Designing a minibinder against leukocyte cysteine proteinase inhibitor 1-like from Ptychodera flava

Target sequence: MDTDLQDGVLGGWTKPQPPTPEVQEMLTSLKEAIEDKAGIFFDTFEVKTYSTQVASGTNYRIKVHVGDDMYIHVRLFENQKGKINLRSVKINKTDDDMF

Starting binder: MTEEERRNRREARRLYRAIRRYAERLEAEGRLTPKQRRRVSIIERRYLRGGPFDRLHILHTRRFEEELKSA

Backbone model:
């Protein structure tokens, strides 16, 4: 439904938040899609921090620990019906990189 | 292209060729798991697409090569 160019109402992004079981479960449900988009498979796949932004649904920015000192940044959109769309995956991140 | 990028491209080619040979042997012996087959497909798609071959790809793909070699 939503395109990359359209949001309903834009709030600010939250400050980075610690992982929760709910966000980890949401991320894990998309692991194969994330691997396909990144073209890389992961063994370790753990939320490090995330932030959200209210729009027509909810945008997520998630820093994911993928082993050693390596991280990826994942952006998701959850619509009002709870359907989750993978927006982007960016690799080659360190723990210090801000999303 | 940087020297690191050239090095990674050469290593990605070596890794793909090796993984393909190991995977083909394991498949013929009925010992390639579905998880391994999926990982081979991911590596093959990236290689045939021509990259990119960043450090994360190289490190994880090397670990997979060792896994298949030791199987």
């Amino acid at each position: 439904m939503d395109t990359d160019l359209q949001d309903g109402v834009l709030g600010g992004w939250t400050k980075p938040q610690p992982p929760t079981p709910e966000v980890q479960e949401m991320l894990t449900s998309l692991k194969e899609a994330i691997e396909d988009k990144a073209g890389i498979f992961f063994d370790t796949f753990e939320v490090k921090t995330y932030s959200t932004q209210v729009a027509s649904g909810t945008n997520y920015r998630i820093k994911v620990h993928v082993g050693d000192d390596m991280y990826i940044h994942v952006r998701l959109f959850e619509n009002q019906k709870g359907k989750i769309n993978l927006r982007s995956v960016k690799i080659n991140k360190t723990d210090d990189d801000m999303f | 292209m940087t020297e690191e990028e050239r090095r990674n491209r050469r290593e990605a080619r070596r890794l793909y060729r090796a993984i393909r040979r190991y995977a083909e042997r394991l498949e013929a012996e009925g010992r390639l798991t579905p998880k391994q087959r999926r990982r081979v497909s991911i590596i093959e798609r990236r290689y045939l697409r021509g990259g990119p071959f960043d450090r994360l790809h190289i490190l994880h793909t090397r670990r997979f090569e060792e896994e298949l070699k030791s199987a």

The site centres on the target's loop from Gly39 to Asp43, with a helix carrying Glu32, Glu35 and Asp36 on one side and Val66, Asp68, Asp69, Met70, Ile91 and Asn92 nearby. The binder meets it mainly with its second helix (including residues 38 to 46) and third (including 55 to 65).

All structures and binding outcomes here are computed, not measured. Each trial makes replacements in the binder and is compared with the baseline, the best design so far.

What happens with aspartate in place of Arg45, which grazes target Asp36, and methionine in place of Phe64, which rests on target Phe41? The pair is predicted to be tolerated, without a gain, so the baseline stays. Asp45 has no lasting contact, while Met64 still meets Phe41, suggesting that a flexible hydrophobic chain can substitute for the ring.

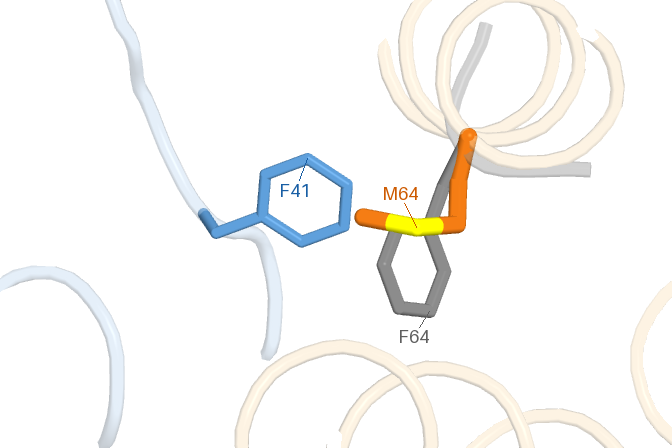
Methionine in place of Phe64 near target Phe41, with the old side chain gray, the new one orange and target residues blue. In every panel, a dashed line is a polar contact in that particular model; some don't hold up in repeat predictions, and the text doesn't count them.

How about valine in place of third-helix Leu59, which only brushes target Met70? This is a better predicted binder and becomes the baseline. Val59 settles against Met70, so the shorter, branched side chain seems to fit this hydrophobic spot more closely.

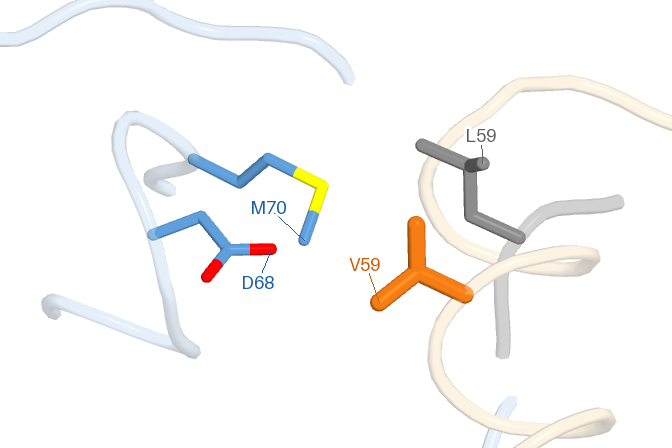
Valine in place of Leu59, with target Asp68 and Met70.

What follows from glutamine in place of Arg39, methionine in place of Arg45 and lysine in place of Arg63? Arg39 lies on target Phe41, hydrogen-bonds to the Phe42 backbone and forms a salt bridge with Asp43, despite the like charge of target Lys31 nearby. Arg45 has no stable contact, and Arg63 pairs with target Asp68. The variant is predicted to bind far worse, with no reliable pose, and is dropped. Losing the charge at 39 is a plausible cause, though not isolated here.

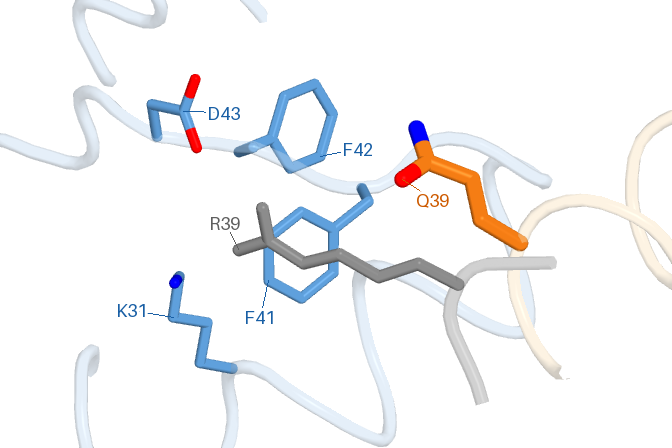
Glutamine in place of Arg39, with target Lys31, Phe41, Phe42 and Asp43.

What about leucine in place of Ile43, which touches target Phe41, and lysine in place of Glu65, which has no steady partner? The pair is predicted to be advantageous, and both enter the baseline. Leu43 keeps the Phe41 contact, Lys65 remains free, and binder His60 gains contacts with target Ile40, Val66 and Met70. Better seating or added positive charge near an acidic site could be responsible, but neither replacement can be credited alone.

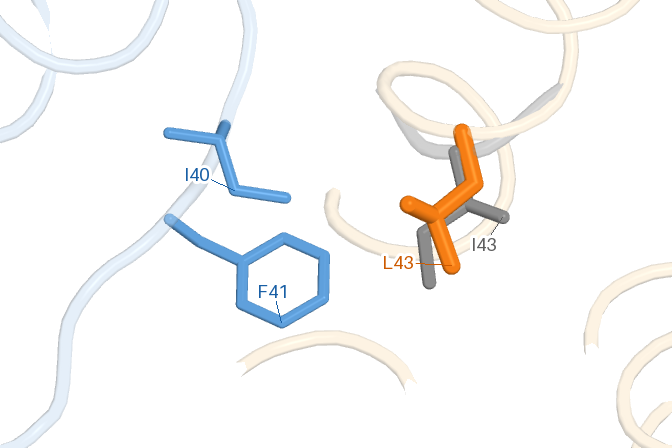
Leucine in place of Ile43, with target Ile40 and Phe41.

What does serine do in place of Ile42, which lies across target Gly39, Ile40 and Phe41? It is predicted to be very damaging and is discarded. No dependable pose emerges, probably because a small polar side chain cannot cover this nonpolar stretch of loop.

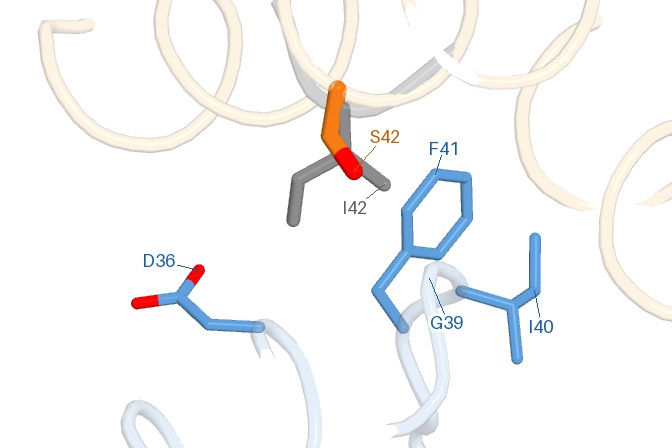
Serine in place of Ile42, overlaid on the baseline pose, with target Asp36, Gly39, Ile40 and Phe41.

How does lysine fare in place of Arg39, the partner of target Phe41, Phe42 and Asp43? Predicted binding is about the same, and arginine stays. Lys39 retains the Phe41 packing and Asp43 salt bridge, but neither bonds to the Phe42 backbone nor crowds target Lys31; binder His60 leaves Met70. A long, positively charged chain appears to be what counts.

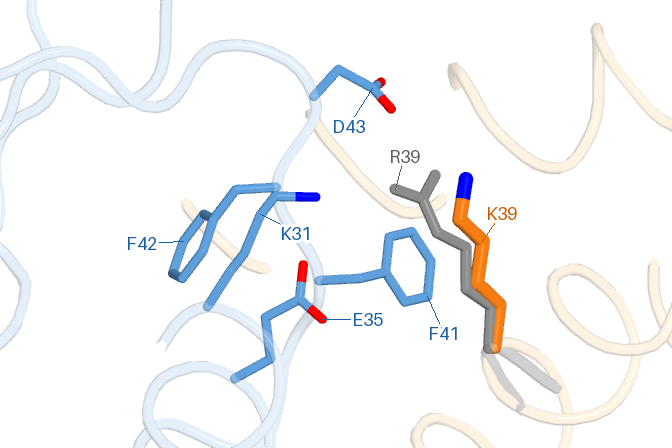
Lysine in place of Arg39, with target Lys31, Glu35, Phe41, Phe42 and Asp43.

What comes of valine in place of Ile42, glutamate in place of Arg45 and glutamine in place of Arg63? The originals cover the target's Gly39 to Phe41, skim its Asp36 and pair with its Asp68, respectively. The result is a far poorer predicted binder, without a trustworthy pose, and is set aside. Reduced loop coverage and less positive charge beside the target's acids may both contribute.

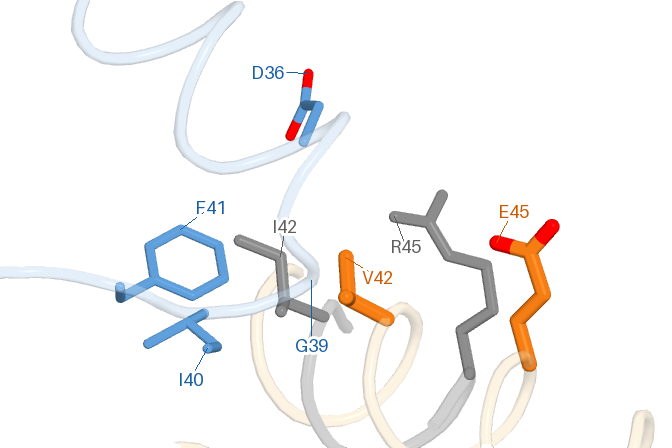
Valine in place of Ile42 and glutamate in place of Arg45, with target Asp36, Gly39, Ile40 and Phe41.

What if serine stands in place of Arg39, which reaches along target Phe41 to Asp43? The design is predicted to bind far worse and is not kept. Its placement on the target is uncertain. Serine has neither the reach nor the charge shared by arginine and lysine, which likely explains the difference.

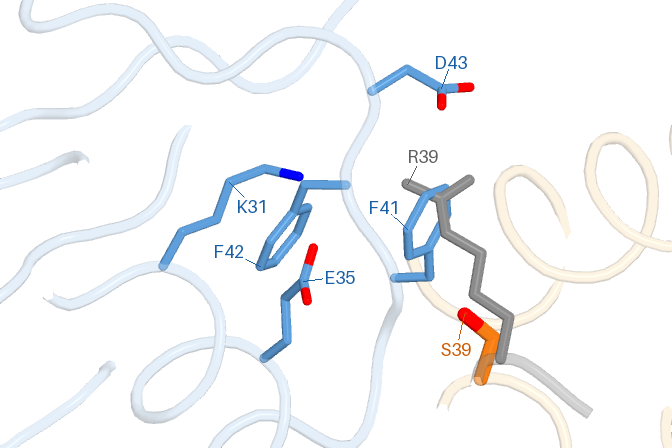
Serine in place of Arg39, with target Lys31, Glu35, Phe41, Phe42 and Asp43.

What about proline in place of Arg46, glutamine in place of Arg55 and lysine in place of Arg63? Arg46 hydrogen-bonds to the backbone of target Ala38 and Gly39, Arg55 pairs with target Asp69 and leans on Met70, and Arg63 pairs with target Asp68. The set is predicted to be very damaging, yields no convincing pose and is dropped. Proline may distort the second helix, and glutamine cannot form the Asp69 salt bridge.

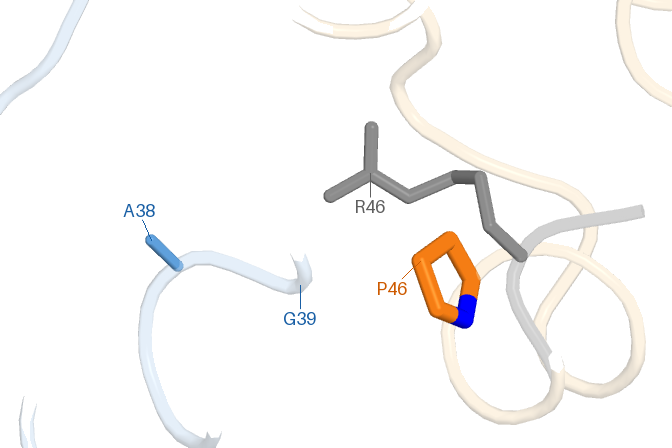
Proline in place of Arg46, with target Ala38 and Gly39.

What results from histidine in place of Arg39, serine in place of Val59 and arginine in place of His60? Arg39 engages the target's Phe41 to Asp43, Val59 its Met70, and His60 its Ile40, Phe41, Phe42, Val66 and Met70. The variant is predicted to bind worse, so the baseline stands. The pose shifts: His39 keeps only Phe41, Ser59 loses contact, and Arg60 turns to target Asp68 and the backbone of Val66 and Gly67. These new polar bonds apparently do not repay the lost packing and Asp43 salt bridge.

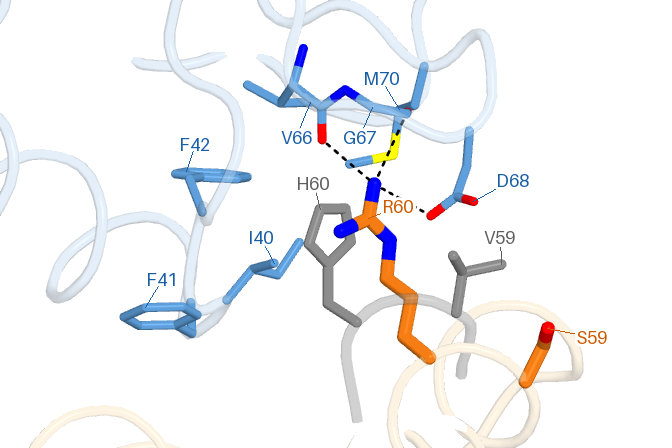
Arginine in place of His60 and serine in place of Val59, with target Ile40, Phe41, Phe42, Val66, Gly67, Asp68 and Met70.

How do isoleucine in place of Leu43, on target Phe41, and serine in place of Val59, on target Met70, fare together? They make a much poorer predicted binder and are discarded. Ile43 still meets Phe41, but Ser59 only grazes target Asp68 and Met70, and binder Ile42 slips off Phe41. Lost hydrophobic packing is a likely reason, though the two effects cannot be separated.

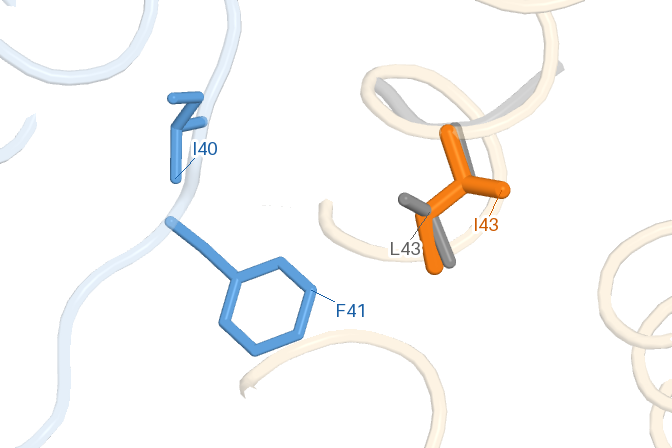
Isoleucine in place of Leu43, with target Ile40 and Phe41.

What happens with glutamine in place of Ile42, on the target's Gly39 to Phe41, and isoleucine in place of His60, which spans its loop, Val66 and Met70? The pair is predicted to bind far worse and is left behind. Gln42 abandons the loop to hydrogen-bond with target Asp36, and binder Arg38 loses its bonds to Asp36 and Glu32. Ile60 touches only target Ile40, Phe41 and Phe42. As with serine, a polar residue at 42 seems a poor match.

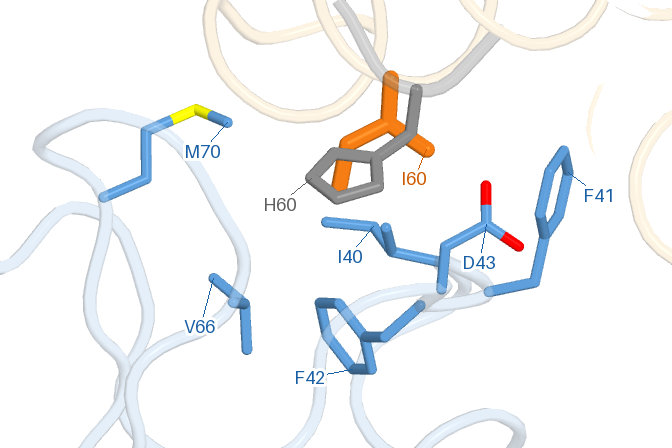
Isoleucine in place of His60, with target Ile40, Phe41, Phe42, Asp43, Val66 and Met70.

What about asparagine in place of both Arg46, bonded to the target's Ala38 and Gly39 backbone, and Arg55, which meets its Asp69 and Met70? This is predicted to be very damaging, and both arginines stay. Asn46 touches Gly39 without the hydrogen bonds, Asn55 has no steady partner, and binder Leu43 leaves target Phe41. Asparagine may be too short at either position.

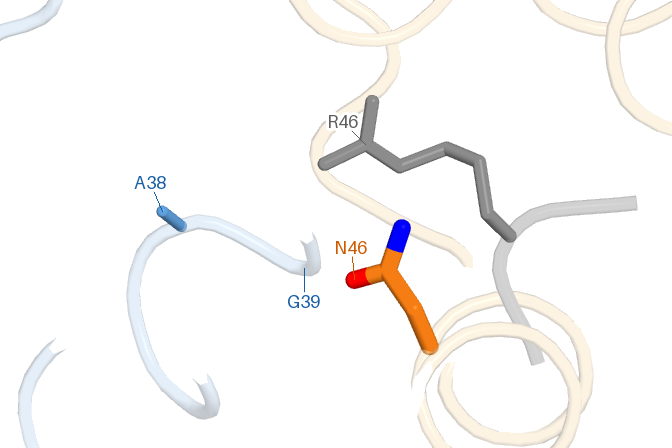
Asparagine in place of Arg46, with target Ala38 and Gly39.

What follows from tryptophan in place of Arg45, at the edge of target Asp36, and methionine in place of Phe64, on target Phe41? The design is a far poorer predicted binder, with no reliable pose, and is dropped. Met64 appeared in a tolerated pair on the starting design, so suspicion falls on the bulky tryptophan, although the old contacts do not explain so large a loss.

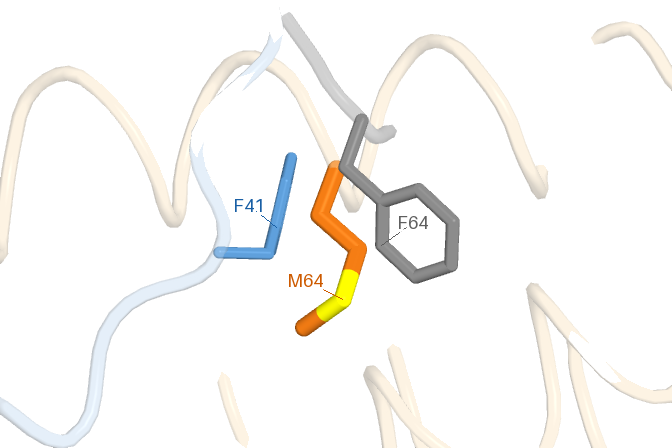
Methionine in place of Phe64, with target Phe41.

What does asparagine alone do in place of Arg55, the partner of target Asp69 and Met70? It is predicted to bind far worse, and the baseline holds. No dependable pose is found, suggesting that this position needs arginine's length, its charge or both.

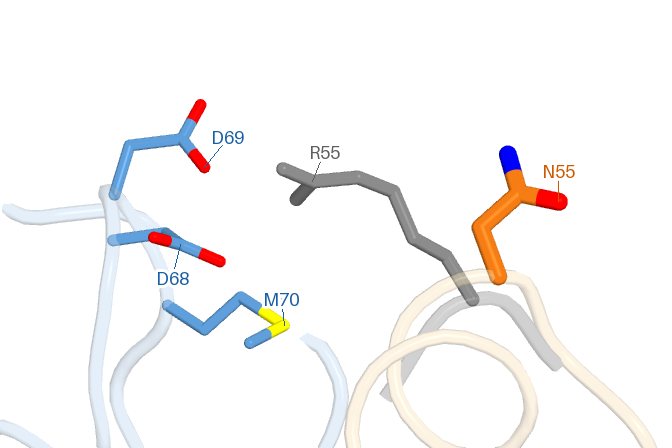
Asparagine in place of Arg55, overlaid on the baseline pose, with target Asp68, Asp69 and Met70.

And arginine alone in place of His60, which touches target Ile40, Phe41, Phe42, Val66 and Met70? This is predicted to bind better and becomes the baseline. Arg60 keeps Ile40 and forms a salt bridge with target Asp43, which may outweigh the reduced packing and the loss of binder Arg55's bridge to Asp69. The earlier predicted setback involving Arg60 therefore probably came from its companions.

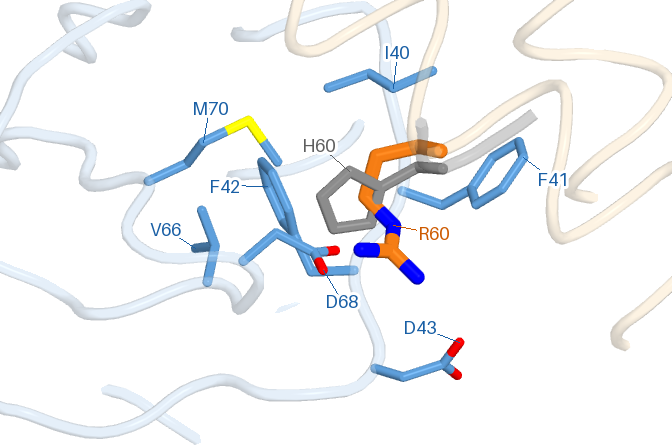
Arginine in place of His60, with target Ile40, Phe41, Phe42, Asp43, Val66, Asp68 and Met70.

How does leucine fare in place of Arg60, now on target Ile40 and Asp43? It is predicted to be tolerated, with no gain, so arginine remains. Leu60 nestles against target Ile40, Phe42 and Met70, and binder Arg55 regains Asp69, while binder Leu56 loses Phe42 and Ile91. Hydrophobic packing and a salt bridge seem to be comparable options here.

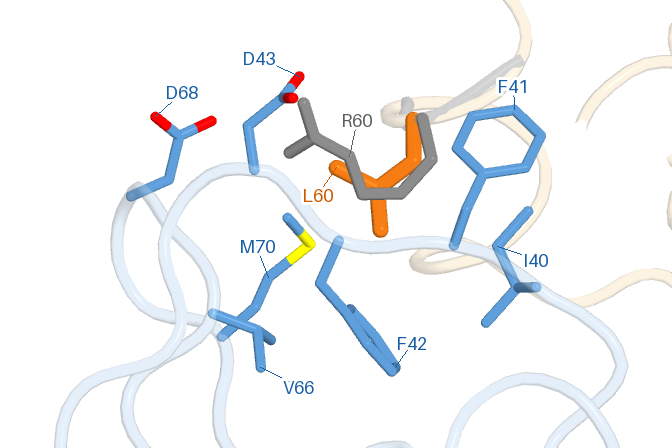
Leucine in place of Arg60, with target Ile40, Phe41, Phe42, Asp43, Val66, Asp68 and Met70.

What comes of valine in place of Arg39, phenylalanine in place of Ile42 and serine in place of Arg63? The originals engage the target's Phe41 to Asp43, Gly39 to Phe41, and Asp68, respectively. The set is predicted to be very damaging, gives no trustworthy pose and is discarded. It removes charged partners for both aspartates, and the ring may crowd the loop.

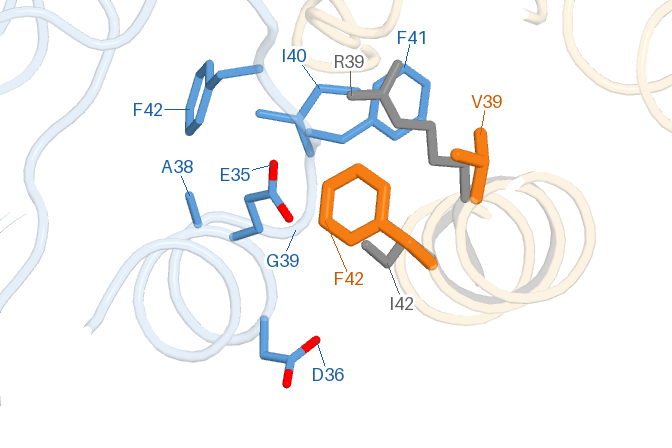
Phenylalanine in place of Ile42 and valine in place of Arg39, overlaid on the baseline pose, with target Glu35, Asp36 and Ala38 to Phe42.

What about glutamine in place of Arg46, glutamate in place of Asp54 and leucine in place of Arg60? Arg46 bonds to the target's Ala38 and Gly39 backbone, loop residue Asp54 hydrogen-bonds to its Asn92, and Arg60 meets its Ile40 and Asp43. The variant is a better predicted binder, and all three are kept. Gln46 rests on Gly39, Glu54 on target Ile91 and Asn92, and Leu60 on Ile40, Phe42 and Met70. Binder Arg49 and His57 gain hydrogen bonds to the backbone of target Asp36 and Ala38, respectively, and Arg55 recovers Asp69. Since Leu60 alone is neutral, the gain probably involves position 46, position 54 or the combination.

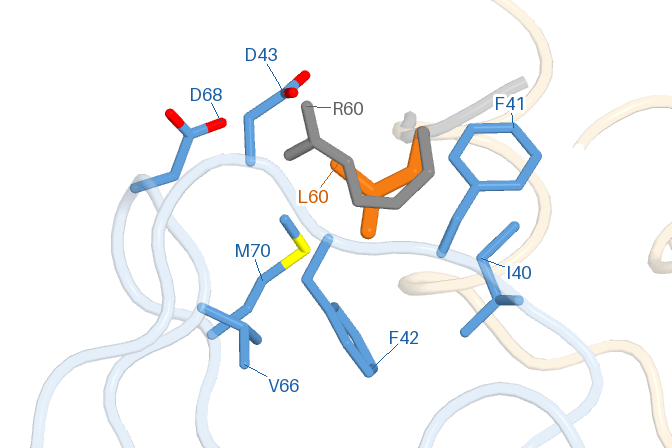
Leucine in place of Arg60, with target Ile40, Phe41, Phe42, Asp43, Val66, Asp68 and Met70.

This design, carrying Leu43, Gln46, Glu54, Val59, Leu60 and Lys65, is the overall best. It has a confidently modelled interface and is predicted to bind far better than the start.

Final binder: MTEEERRNRREARRLYRAIRRYAERLEAEGRLTPKQRRRVSILERQYLRGGPFERLHIVLTRRFKEELKSA

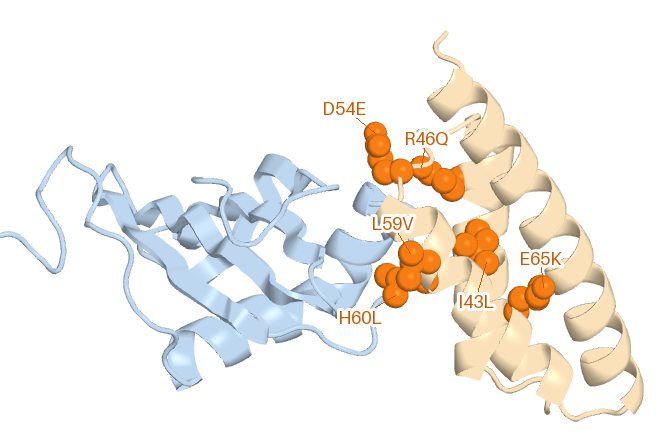
The final complex, with the target pale blue, the binder pale orange and side chains that differ from the start as orange spheres.

The predictions favor a hydrophobic centre over the target's Ile40, Phe41, Phe42 and Met70, supplied by binder Ile42, Leu43, Leu56, Val59 and Phe64. Position 60 can add to that packing with leucine or reach target Asp43 with arginine.

Around this centre they favor long, positive side chains facing the target's acids: arginine or lysine at 39 for Asp43, and arginine at 55 for Asp69. Binder Arg38 and Arg63 also form salt bridges, though neither is tested alone. The clearest things to avoid are serine at 39 or 42 and asparagine at 55. Evidence from combined replacements also argues against serine at 59, glutamine at 42, tryptophan at 45 and proline at 46.